# Side-chain swaps in a nanobody against a glucose PTS EIIB domain

An exposed leucine on a β-strand marks this binding site, with a short helix to one side and a pair of arginines to the other. The target is the PTS EIIB type-1 domain of the glucose-specific PTS system EIIBCA component from Corynebacterium glutamicum, and the binder is a 122-residue nanobody. Every structure and outcome here is computed, and none is measured.

Target sequence: MASKLTTTSQHILENLGGPDNITSMTHCATRLRFQVKDQSIVDQQEIDSDPSVLGVVPQGSTGMQVVMGGSVANYYQEILKLDGMKHFA

Starting nanobody: EVQVVESGGGLVQPGGSLRLSCAASGFTSPFSSSWVGWYRQAPGNQHERVAIIKISGRTHYPDSVKGRFTISRDNAKNTGYLQMNSLKSEDTAVYYCATSDPDDPGDLIDYWGQGTQVTVSS

This is the structural model for those sequences.
Amino acid sequence: MASKLTTTSQHILENLGGPDNITSMTHCATRLRFQVKDQSIVDQQEIDSDPSVLGVVPQGSTGMQVVMGGSVANYYQEILKLDGMKHFA
Amino acid sequence: EVQVVESGGGLVQPGGSLRLSCAASGFTSPFSSSWVGWYRQAPGNQHERVAIIKISGRTHYPDSVKGRFTISRDNAKNTGYLQMNSLKSEDTAVYYCATSDPDDPGDLIDYWGQGTQVTVSS
């Protein structure tokens, strides 16, 4: 089985609409911060269902925050390793 | 100033029940826009999350307490609750409530209370 870190990271990216829907990715102390091309294809309920996710918060017309808590940097680095995401580094 | 205060701890026999409260104040955003988590720490151990209400309202529990603990909140009172039933000696710990203020710009931190002691002993 893949690690929980890897599995959660893949699940988040998939339900954000995949790498083609992501225009930027950063993080703060507790939240992953995405800008997306199409907010309407983001499956917020599916992301929210993950035990490691504390919240999913749309921001404006294109922003999407995924609240991870203190482990956020680990998820950020793991998402950067996924196919299609390396150019955001 | 933001404050989080836990209450409701005490001494209880195995099989008993307690209800913990988490009173939050000083937040500039509605409590409904926050998550609320309950954590516990026994001496010599790291914190263990025992319940969470996510921003969406969805809840999650680890297997160690699932079916025995229930988290809830009253957004009008800025208060979270943890109902603990069928308590066991291994539930003995200091219980902490944690939440965040979503209006903190960019550098969100979690706010924790001082903790409330729960002791399960015959």
């Amino acid at each position: 089985m893949a690690s929980k870190l890897t599995t959660t990271s893949q699940h988040i990216l998939e339900n954000l609409g995949g790498p083609d829907n992501i225009t930027s990715m950063t993080h703060c102390a507790t939240r992953l911060r995405f800008q997306v091309k199409d907010q309407s294809i983001v499956d917020q309920q599916e992301i929210d269902s993950d035990p490691s996710v504390l919240g999913v918060v749309p921001q404006g017309s294109t922003g999407m925050q995924v609240v991870m808590g203190g482990s956020v940097a680990n998820y950020y680095q793991e998402i950067l390793k996924l196919d299609g995401m390396k150019h955001f580094a | 100033e933001v404050q989080v205060v836990e209450s409701g701890g005490g001494l209880v026999q195995p099989g008993g029940s307690l209800r913990l409260s988490c009173a939050a104040s000083g937040f500039t955003s509605p409590f409904s826009s926050s998550w609320v988590g309950w954590y516990r720490q026994a001496p010599g151990n790291q914190h263990e999350r025992v319940a969470i209400i996510k921003i969406s309202g969805r809840t999650h529990y680890p297997d160690s307490v699932k079916g025995r603990f229930t988290i809830s909140r009253d957004n009008a009172k800025n208060t979270g609750y943890l109902q603990m039933n069928s308590l066991k000696s291994e539930d003995t710990a200091v219980y902490y409530c944690a939440t965040s203020d979503p209006d903190d710009p960019g550098d969100l931190i979690d706010y924790w209370g001082q903790g409330t002691q729960v002791t399960v002993s015959s």

Numbering is sequential along each chain and follows no antibody scheme. In the starting model, binder W35 and I52 rest against the leucine, target L54, and binder I55 pairs with its backbone. Binder K54, S56, R58 and H60 in CDR2 engage the target from Q45 to L54, while L108 in CDR3 lies against target R31. Each round is compared with the parent, the best design so far.

## Round 1: S56Y/P102Y

The S56Y/P102Y variant looks like a far worse binder than the parent in the prediction. In the parent, S56 in CDR2 hydrogen-bonds to target D48, and P102 in CDR3 grazes target R31. The variant cannot be placed reliably. Tyrosine may be too bulky at either position, but the two swaps are not separated. Neither is kept.

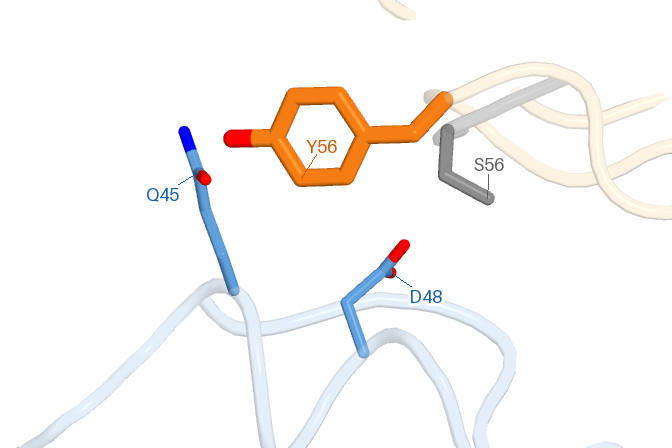
S56Y near target Q45 and D48, with the old binder laid onto the new pose, the old side chain gray, the new one orange and target residues blue. Only one of the repeated predictions is pictured each time, with dashes for its possible hydrogen bonds; a bond that most other predictions lack is treated as absent in the text.

## Round 2: L108D

The L108D variant is predicted to bind more strongly. Where leucine only leans on target R31, aspartate keeps that contact, adds a salt bridge to it and makes a backbone hydrogen bond with target T30. A negative charge in CDR3 appears to suit this basic patch better than a hydrocarbon does. The variant becomes the parent.

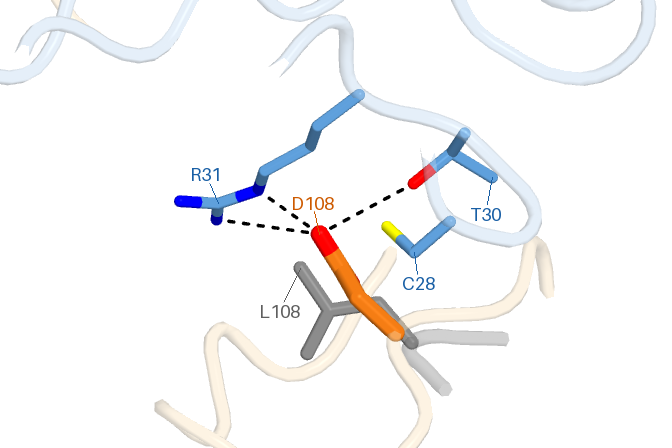
L108D with target C28, T30 and R31.

## Round 3: S100E/D103P/D110E

For S100E/D103P/D110E, the computed verdict is an improved binder. All three swaps lie in CDR3. Binder S100 has no stable partner, whereas E100 hydrogen-bonds to target T30 and forms a salt bridge with target R31. Binder position 110 trades a hydrogen bond to the target G70 backbone for packing against T30, position 103 stays unengaged, and D108 loses its backbone bond with T30. The new charge pair is a plausible cause, though it is not isolated. All three swaps carry forward.

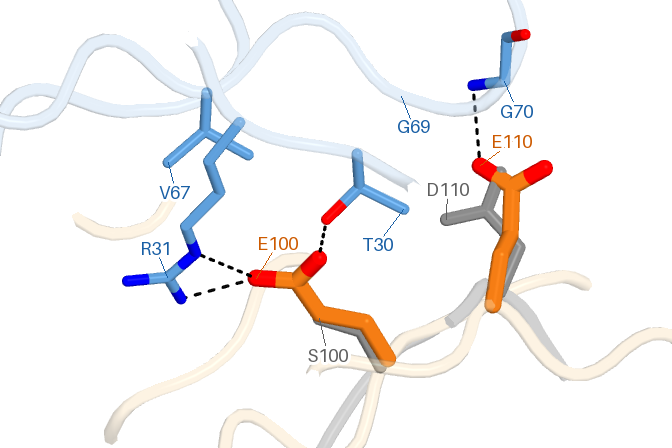
D110E and S100E with target T30, R31 and G70.

## Round 4: S33R/G106D

As modelled, S33R/G106D looks like neither a better nor a worse binder than the parent. Binder position 33 in CDR1 has no lasting contact before or after, and D106 in CDR3 gives up glycine's faint touch on target C28 and R33. Other CDR3 contacts rearrange around the target arginines, with gains and losses that may cancel. The parent stays.

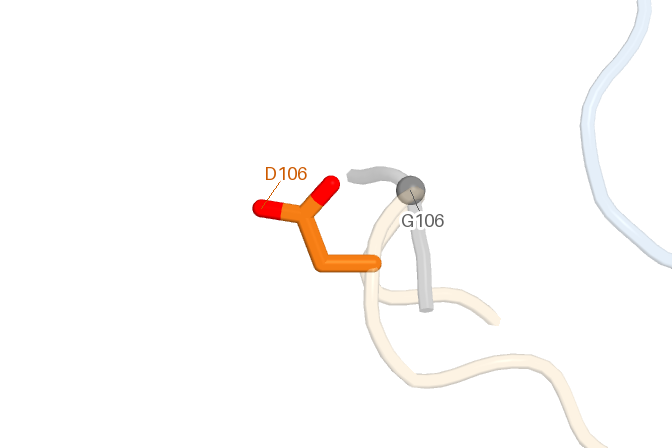
G106D, with the old binder laid onto the new pose and no target residue near enough to draw.

## Round 5: W35L/I55H/R58H

The W35L/I55H/R58H variant is expected to bind far less strongly. In the parent, W35 in CDR1 covers target L54, I55 pairs with the L54 backbone and lies against target G55, and R58 forms a salt bridge with target D48. No trustworthy pose emerges for the variant, which is discarded. Reduced nonpolar packing and the loss of a full positive charge could both contribute.

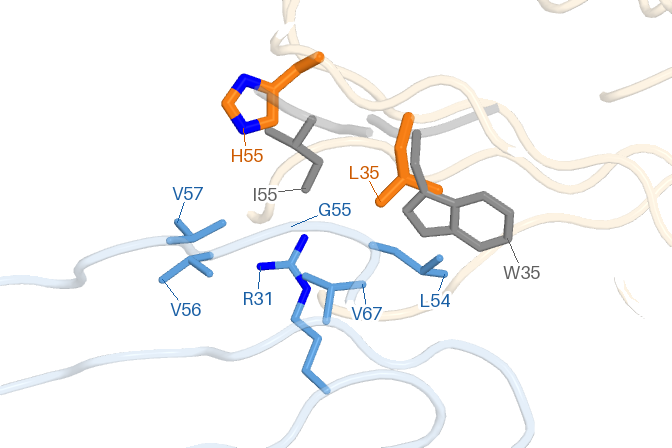
W35L and I55H with target L54, G55, V57 and V67.

## Round 6: W35I/G106Y

The predicted verdict on W35I/G106Y is a severely impaired binder. The swaps remove the indole from target L54 and put a large ring where the CDR3 glycine skims target C28 and R33. The resulting pose is too uncertain to read. Together with round 5, this suggests that a smaller aliphatic residue cannot stand in for binder W35, although neither round changes it alone. The parent is retained.

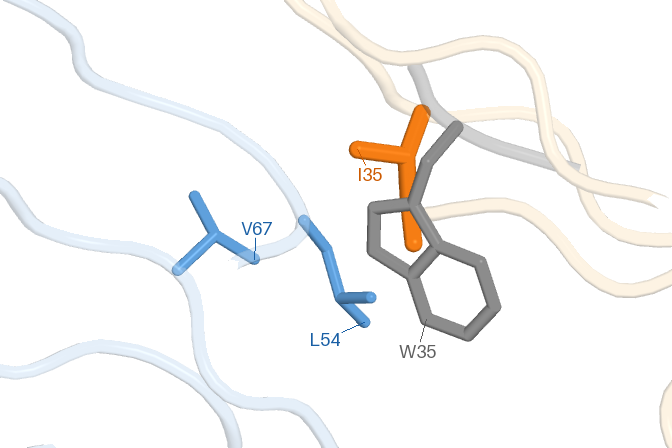
W35I with target L54 and V67.

## Round 7: P102D/G106D

In the model, P102D/G106D looks like a better binder than the parent. Binder P102 only brushes target R31, but D102 packs against it and forms a salt bridge. Binder D106, like the glycine, hardly reaches target C28 and R33. Nearby, binder P105 gains a backbone hydrogen bond to target R33, and D108 bonds to the target A29 backbone. Since G106D brings no gain alongside S33R in round 4, D102 is the likelier contributor. Both swaps enter the parent.

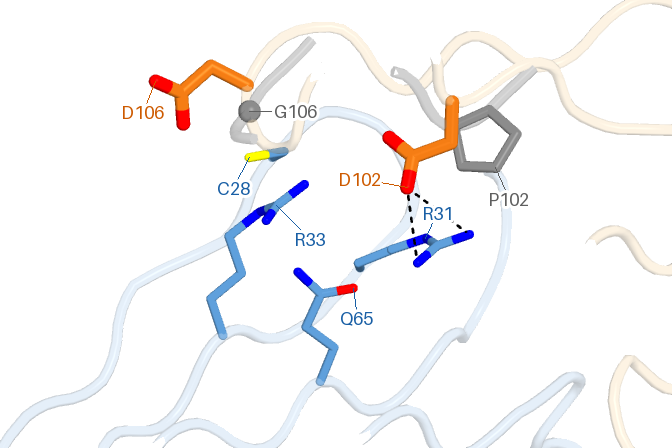
P102D and G106D with target C28, R31 and R33.

## Round 8: W35Y/E100S/E110I

The W35Y/E100S/E110I variant is computed to bind less strongly. Binder Y35 still covers target L54 and also reaches V67, so another aromatic ring can fill this place. In CDR3, S100 loses glutamate's links to target T30 and R31, and I110 rests on T30 instead of bonding to the G70 backbone. The lost polar contacts may explain the decline, but no single swap can be blamed. None is kept.

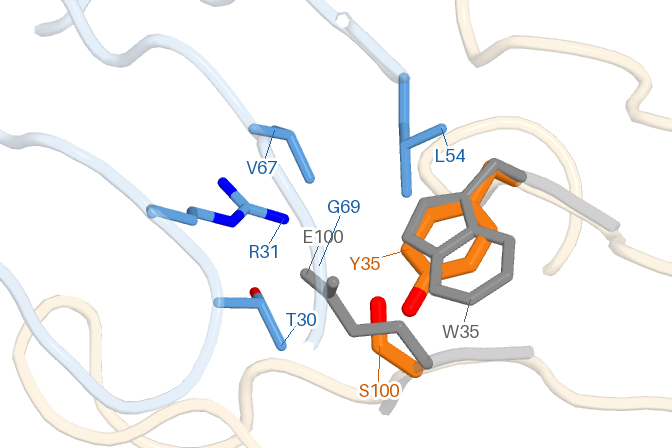
W35Y and E100S with target T30, R31, L54 and V67.

## Round 9: P105S

For P105S, the modelled verdict is an equivalent binder. The CDR3 proline's backbone hydrogen bond to target R33 fades to a marginal contact with serine. Binder D108 meanwhile exchanges its bond to target A29 for packing against C28. These contacts seem dispensable or easily offset, and the parent keeps proline.

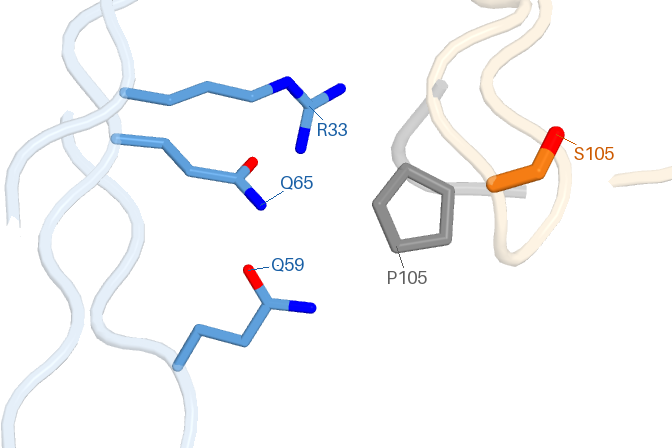
P105S with target R33, Q59 and Q65.

## Round 10: K54I/H60Y/D108W

The K54I/H60Y/D108W variant looks no better and no worse than the parent in the prediction. Binder K54 donates hydrogen bonds to the backbone of target D48, D50 and V53, whereas isoleucine only packs against target D48 and L54. Binder Y60 keeps histidine's contact with target P51 and adds bonds to the D48 and S49 backbone, which may compensate.

In CDR3, D108 bonds to target A29, T30 and R31 and in this parent pairs with R33. Tryptophan replaces that network with packing on target C28 and R31, and binder D102 loses its salt bridge. New contacts appear to balance the lost ones, and the parent stays.

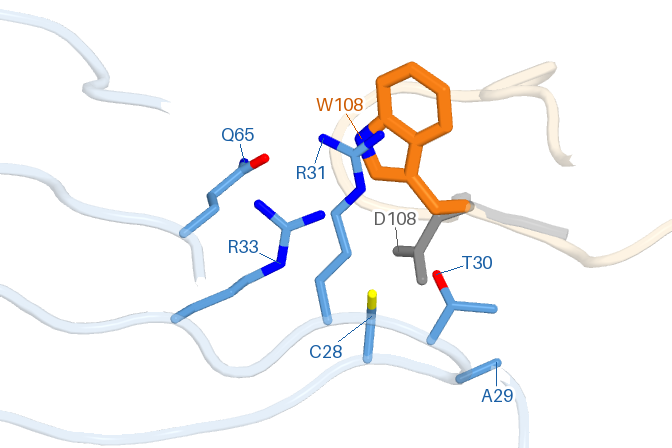
D108W with target C28, A29, T30, R31 and R33.

## Round 11: S33R/G57D/D102P

The S33R/G57D/D102P variant is predicted to bind about as strongly as the parent. Restoring binder P102 removes its salt bridge to target R31, the new CDR1 arginine only grazes R31, and position 57 in CDR2 stays unengaged. Given round 7, a loss might be expected. New contacts from binder P105 to target Q65 and binder E110 to target T30 may offset it, or D102 may matter less than it seems. The swaps are not adopted.

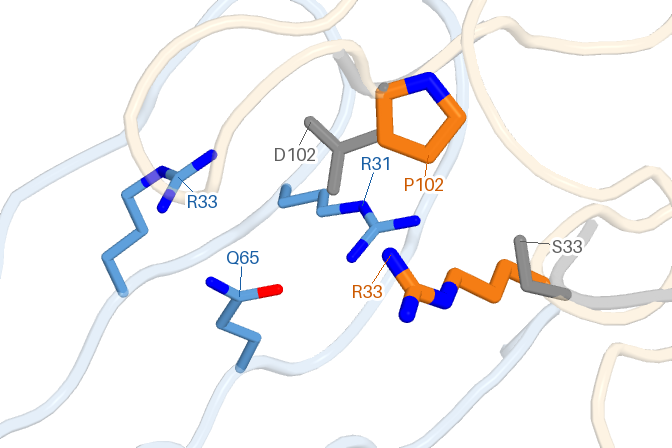
Binder swaps D102P and S33R with target R31, R33 and Q65.

## Round 12: H60D/E100S/P103D

The computed verdict on H60D/E100S/P103D is an impaired binder. Binder D60 retains little of histidine's packing against target P51, S100 again lacks the links to target T30 and R31, and position 103 makes no stable contact either way. An acid at binder position 60 may also sit poorly near target D48 and D50. The parent is unchanged.

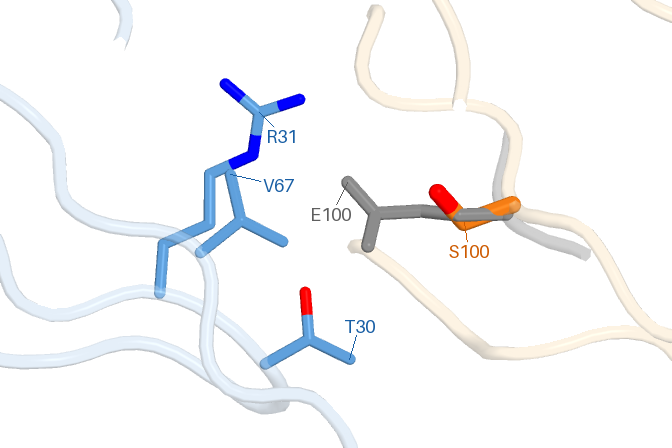
E100S with target T30, R31 and V67.

## Round 13: K54Y/D108F/E110T

As modelled, K54Y/D108F/E110T looks like a far worse binder than the parent. Binder Y54 bonds to the target P51 backbone in place of lysine's bonds to D48, D50 and V53, while framework R49 loses its own bond to P51. Binder F108 keeps only packing against target R31, and T110 loses the bond to target G70. Polar contacts thus erode in both CDR2 and CDR3, perhaps with less compensation than in round 10. The variant is dropped.

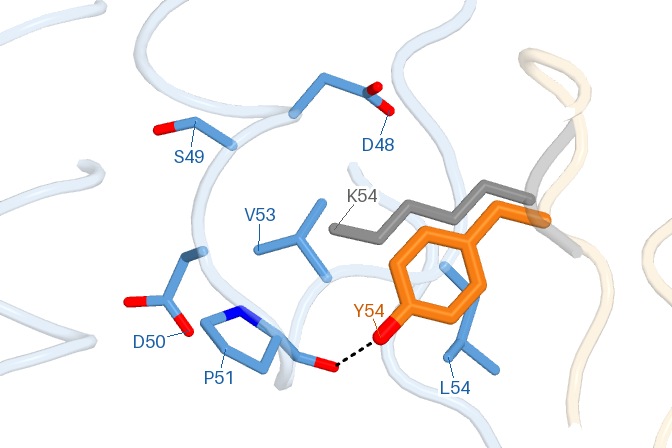
Binder swap K54Y with target D48, D50, P51, V53 and L54.

## Round 14: E100W

The E100W variant is expected to bind far less strongly. Tryptophan lies against target R31 but loses glutamate's salt bridge to it and the hydrogen bond to target T30. Binder D102 also stops packing on R31, and E110 releases target G70. This single swap suggests that bulk is a poor substitute for charge here and disturbs the surrounding loop. The parent keeps E100.

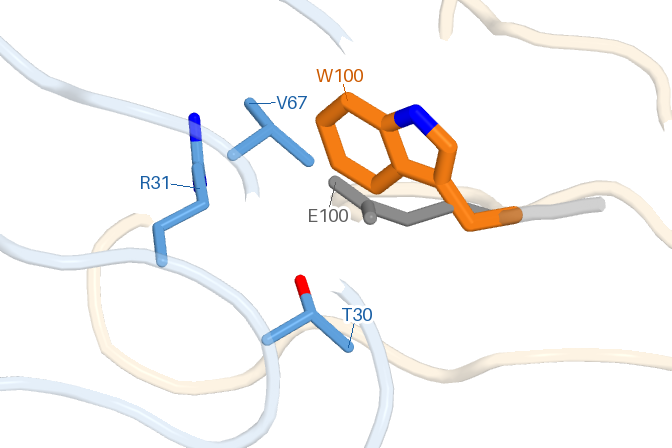
E100W with target T30, R31 and V67.

## Round 15: K54W/H60L/P105D

For K54W/H60L/P105D, the predicted verdict is a severely impaired binder. In the parent, K54 bonds to the target backbone around D50, H60 rests on target P51, and P105 bonds to target R33. The variant has no dependable pose and is set aside. An indole may not fit where the slender lysine does, though the other swaps could share the cost.

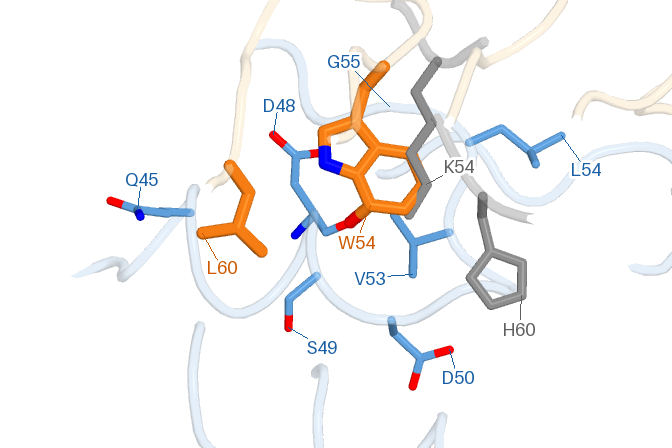
Binder swaps K54W and H60L with target D48, S49, D50, V53 and L54.

## Round 16: E100S/P103D/E110I

In the model, E100S/P103D/E110I looks like neither a better nor a worse binder than the parent. Binder S100 loses the links to target T30 and R31, position 103 remains unengaged, and I110 trades the bond to target G70 for packing on T30 and G69. Binder D108 now pairs with target R31, and D107 reaches target C28 and A29. Neighbouring acids may therefore cover for E100, although the contacts do not fully explain the contrast with rounds 8 and 12. The parent stays.

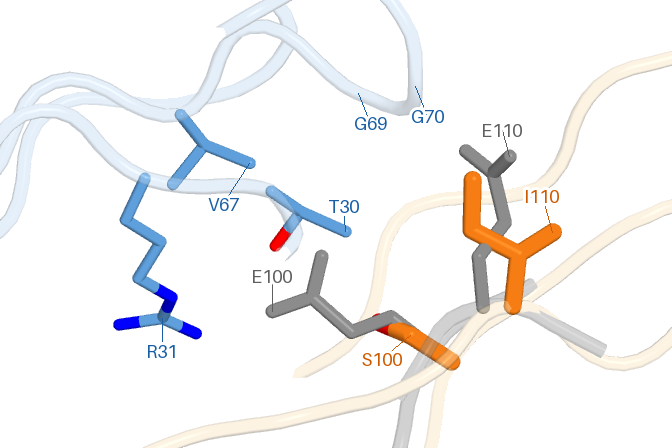
E110I and E100S with target T30, R31, G69 and G70.

## Round 17: K54Y/R58Y

The K54Y/R58Y variant is computed to bind far less strongly. It replaces both the backbone-binding lysine of CDR2 and the arginine that pairs with target D48 and bonds to the Q45 backbone. No reliable placement results. Positive, hydrogen-donating side chains probably suit this acidic stretch better than rings do, and both swaps are rejected.

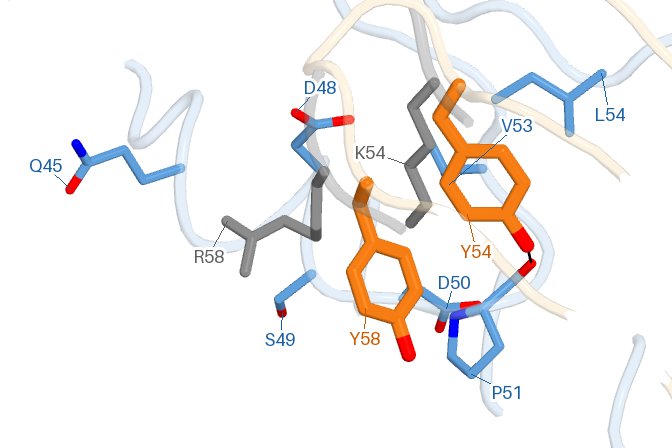
Binder swaps K54Y and R58Y with target Q45, D48, S49, D50 and V53.

## Round 18: K54L

The modelled verdict on K54L is a severely impaired binder. A leucine side chain cannot donate lysine's hydrogen bonds to the backbone of target D48, D50 and V53, and the variant finds no convincing pose. Because the swap stands alone, it is the clearest evidence for the value of binder K54. The tolerance of isoleucine in round 10 may depend on its companions, particularly Y60. The lysine stays.

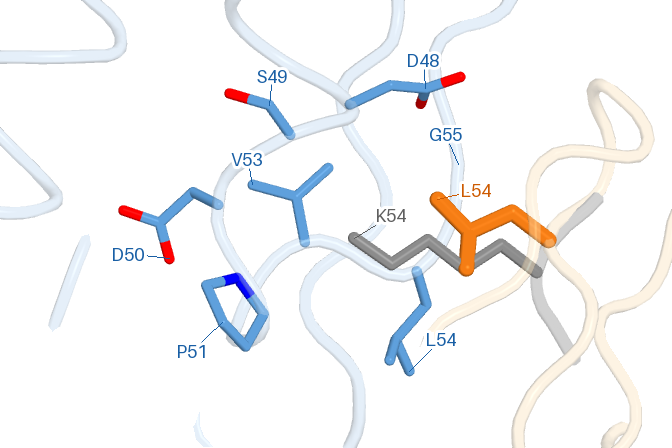
Binder swap K54L with target D48, D50, V53 and L54.

## The final design and what the target favors

The best design is the round 7 variant, S100E/P102D/D103P/G106D/L108D/D110E relative to the start. All its changes lie in CDR3. It is predicted to be a far better binder than the starting nanobody, and its interface is modelled with confidence.

Final nanobody: EVQVVESGGGLVQPGGSLRLSCAASGFTSPFSSSWVGWYRQAPGNQHERVAIIKISGRTHYPDSVKGRFTISRDNAKNTGYLQMNSLKSEDTAVYYCATEDDPDPDDDIEYWGQGTQVTVSS

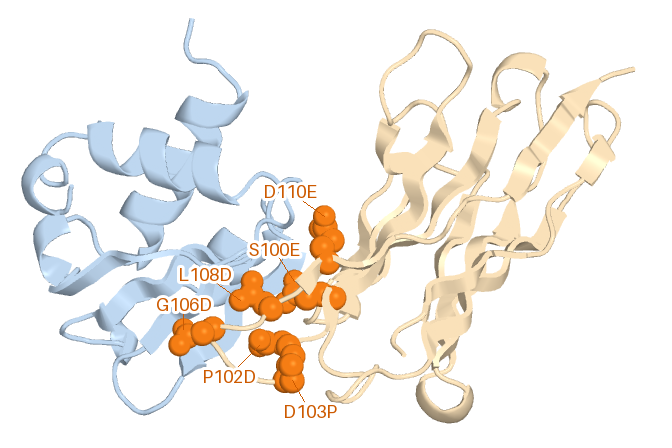
The final complex, with the target pale blue, the binder pale orange and side chains that differ from the start as orange spheres.

The predictions favor a binder that matches the opposite charges flanking target L54. Over the leucine itself they favor an aromatic residue at binder position 35, supported by I52 and the backbone pairing of I55, although the evidence comes from combined swaps. Toward target D48 and the adjoining backbone they favor positive hydrogen-bond donors, most clearly binder K54 and probably R58, with a small polar residue at 56 and a ring at 60 against target P51.

Toward target T30, R31 and R33, the predictions favor an acidic CDR3. Binder D108 and E100 have support from single swaps, while the case for D102 is less direct. Some of these acids can be lost when other contacts form, and binder positions 103, 105 and 110 appear more tolerant.

The clearest changes to avoid are an uncompensated hydrophobic replacement of binder K54 and tryptophan at position 100. Smaller aliphatic residues at position 35 and the removal of R58 also appear only in designs predicted to bind far less strongly.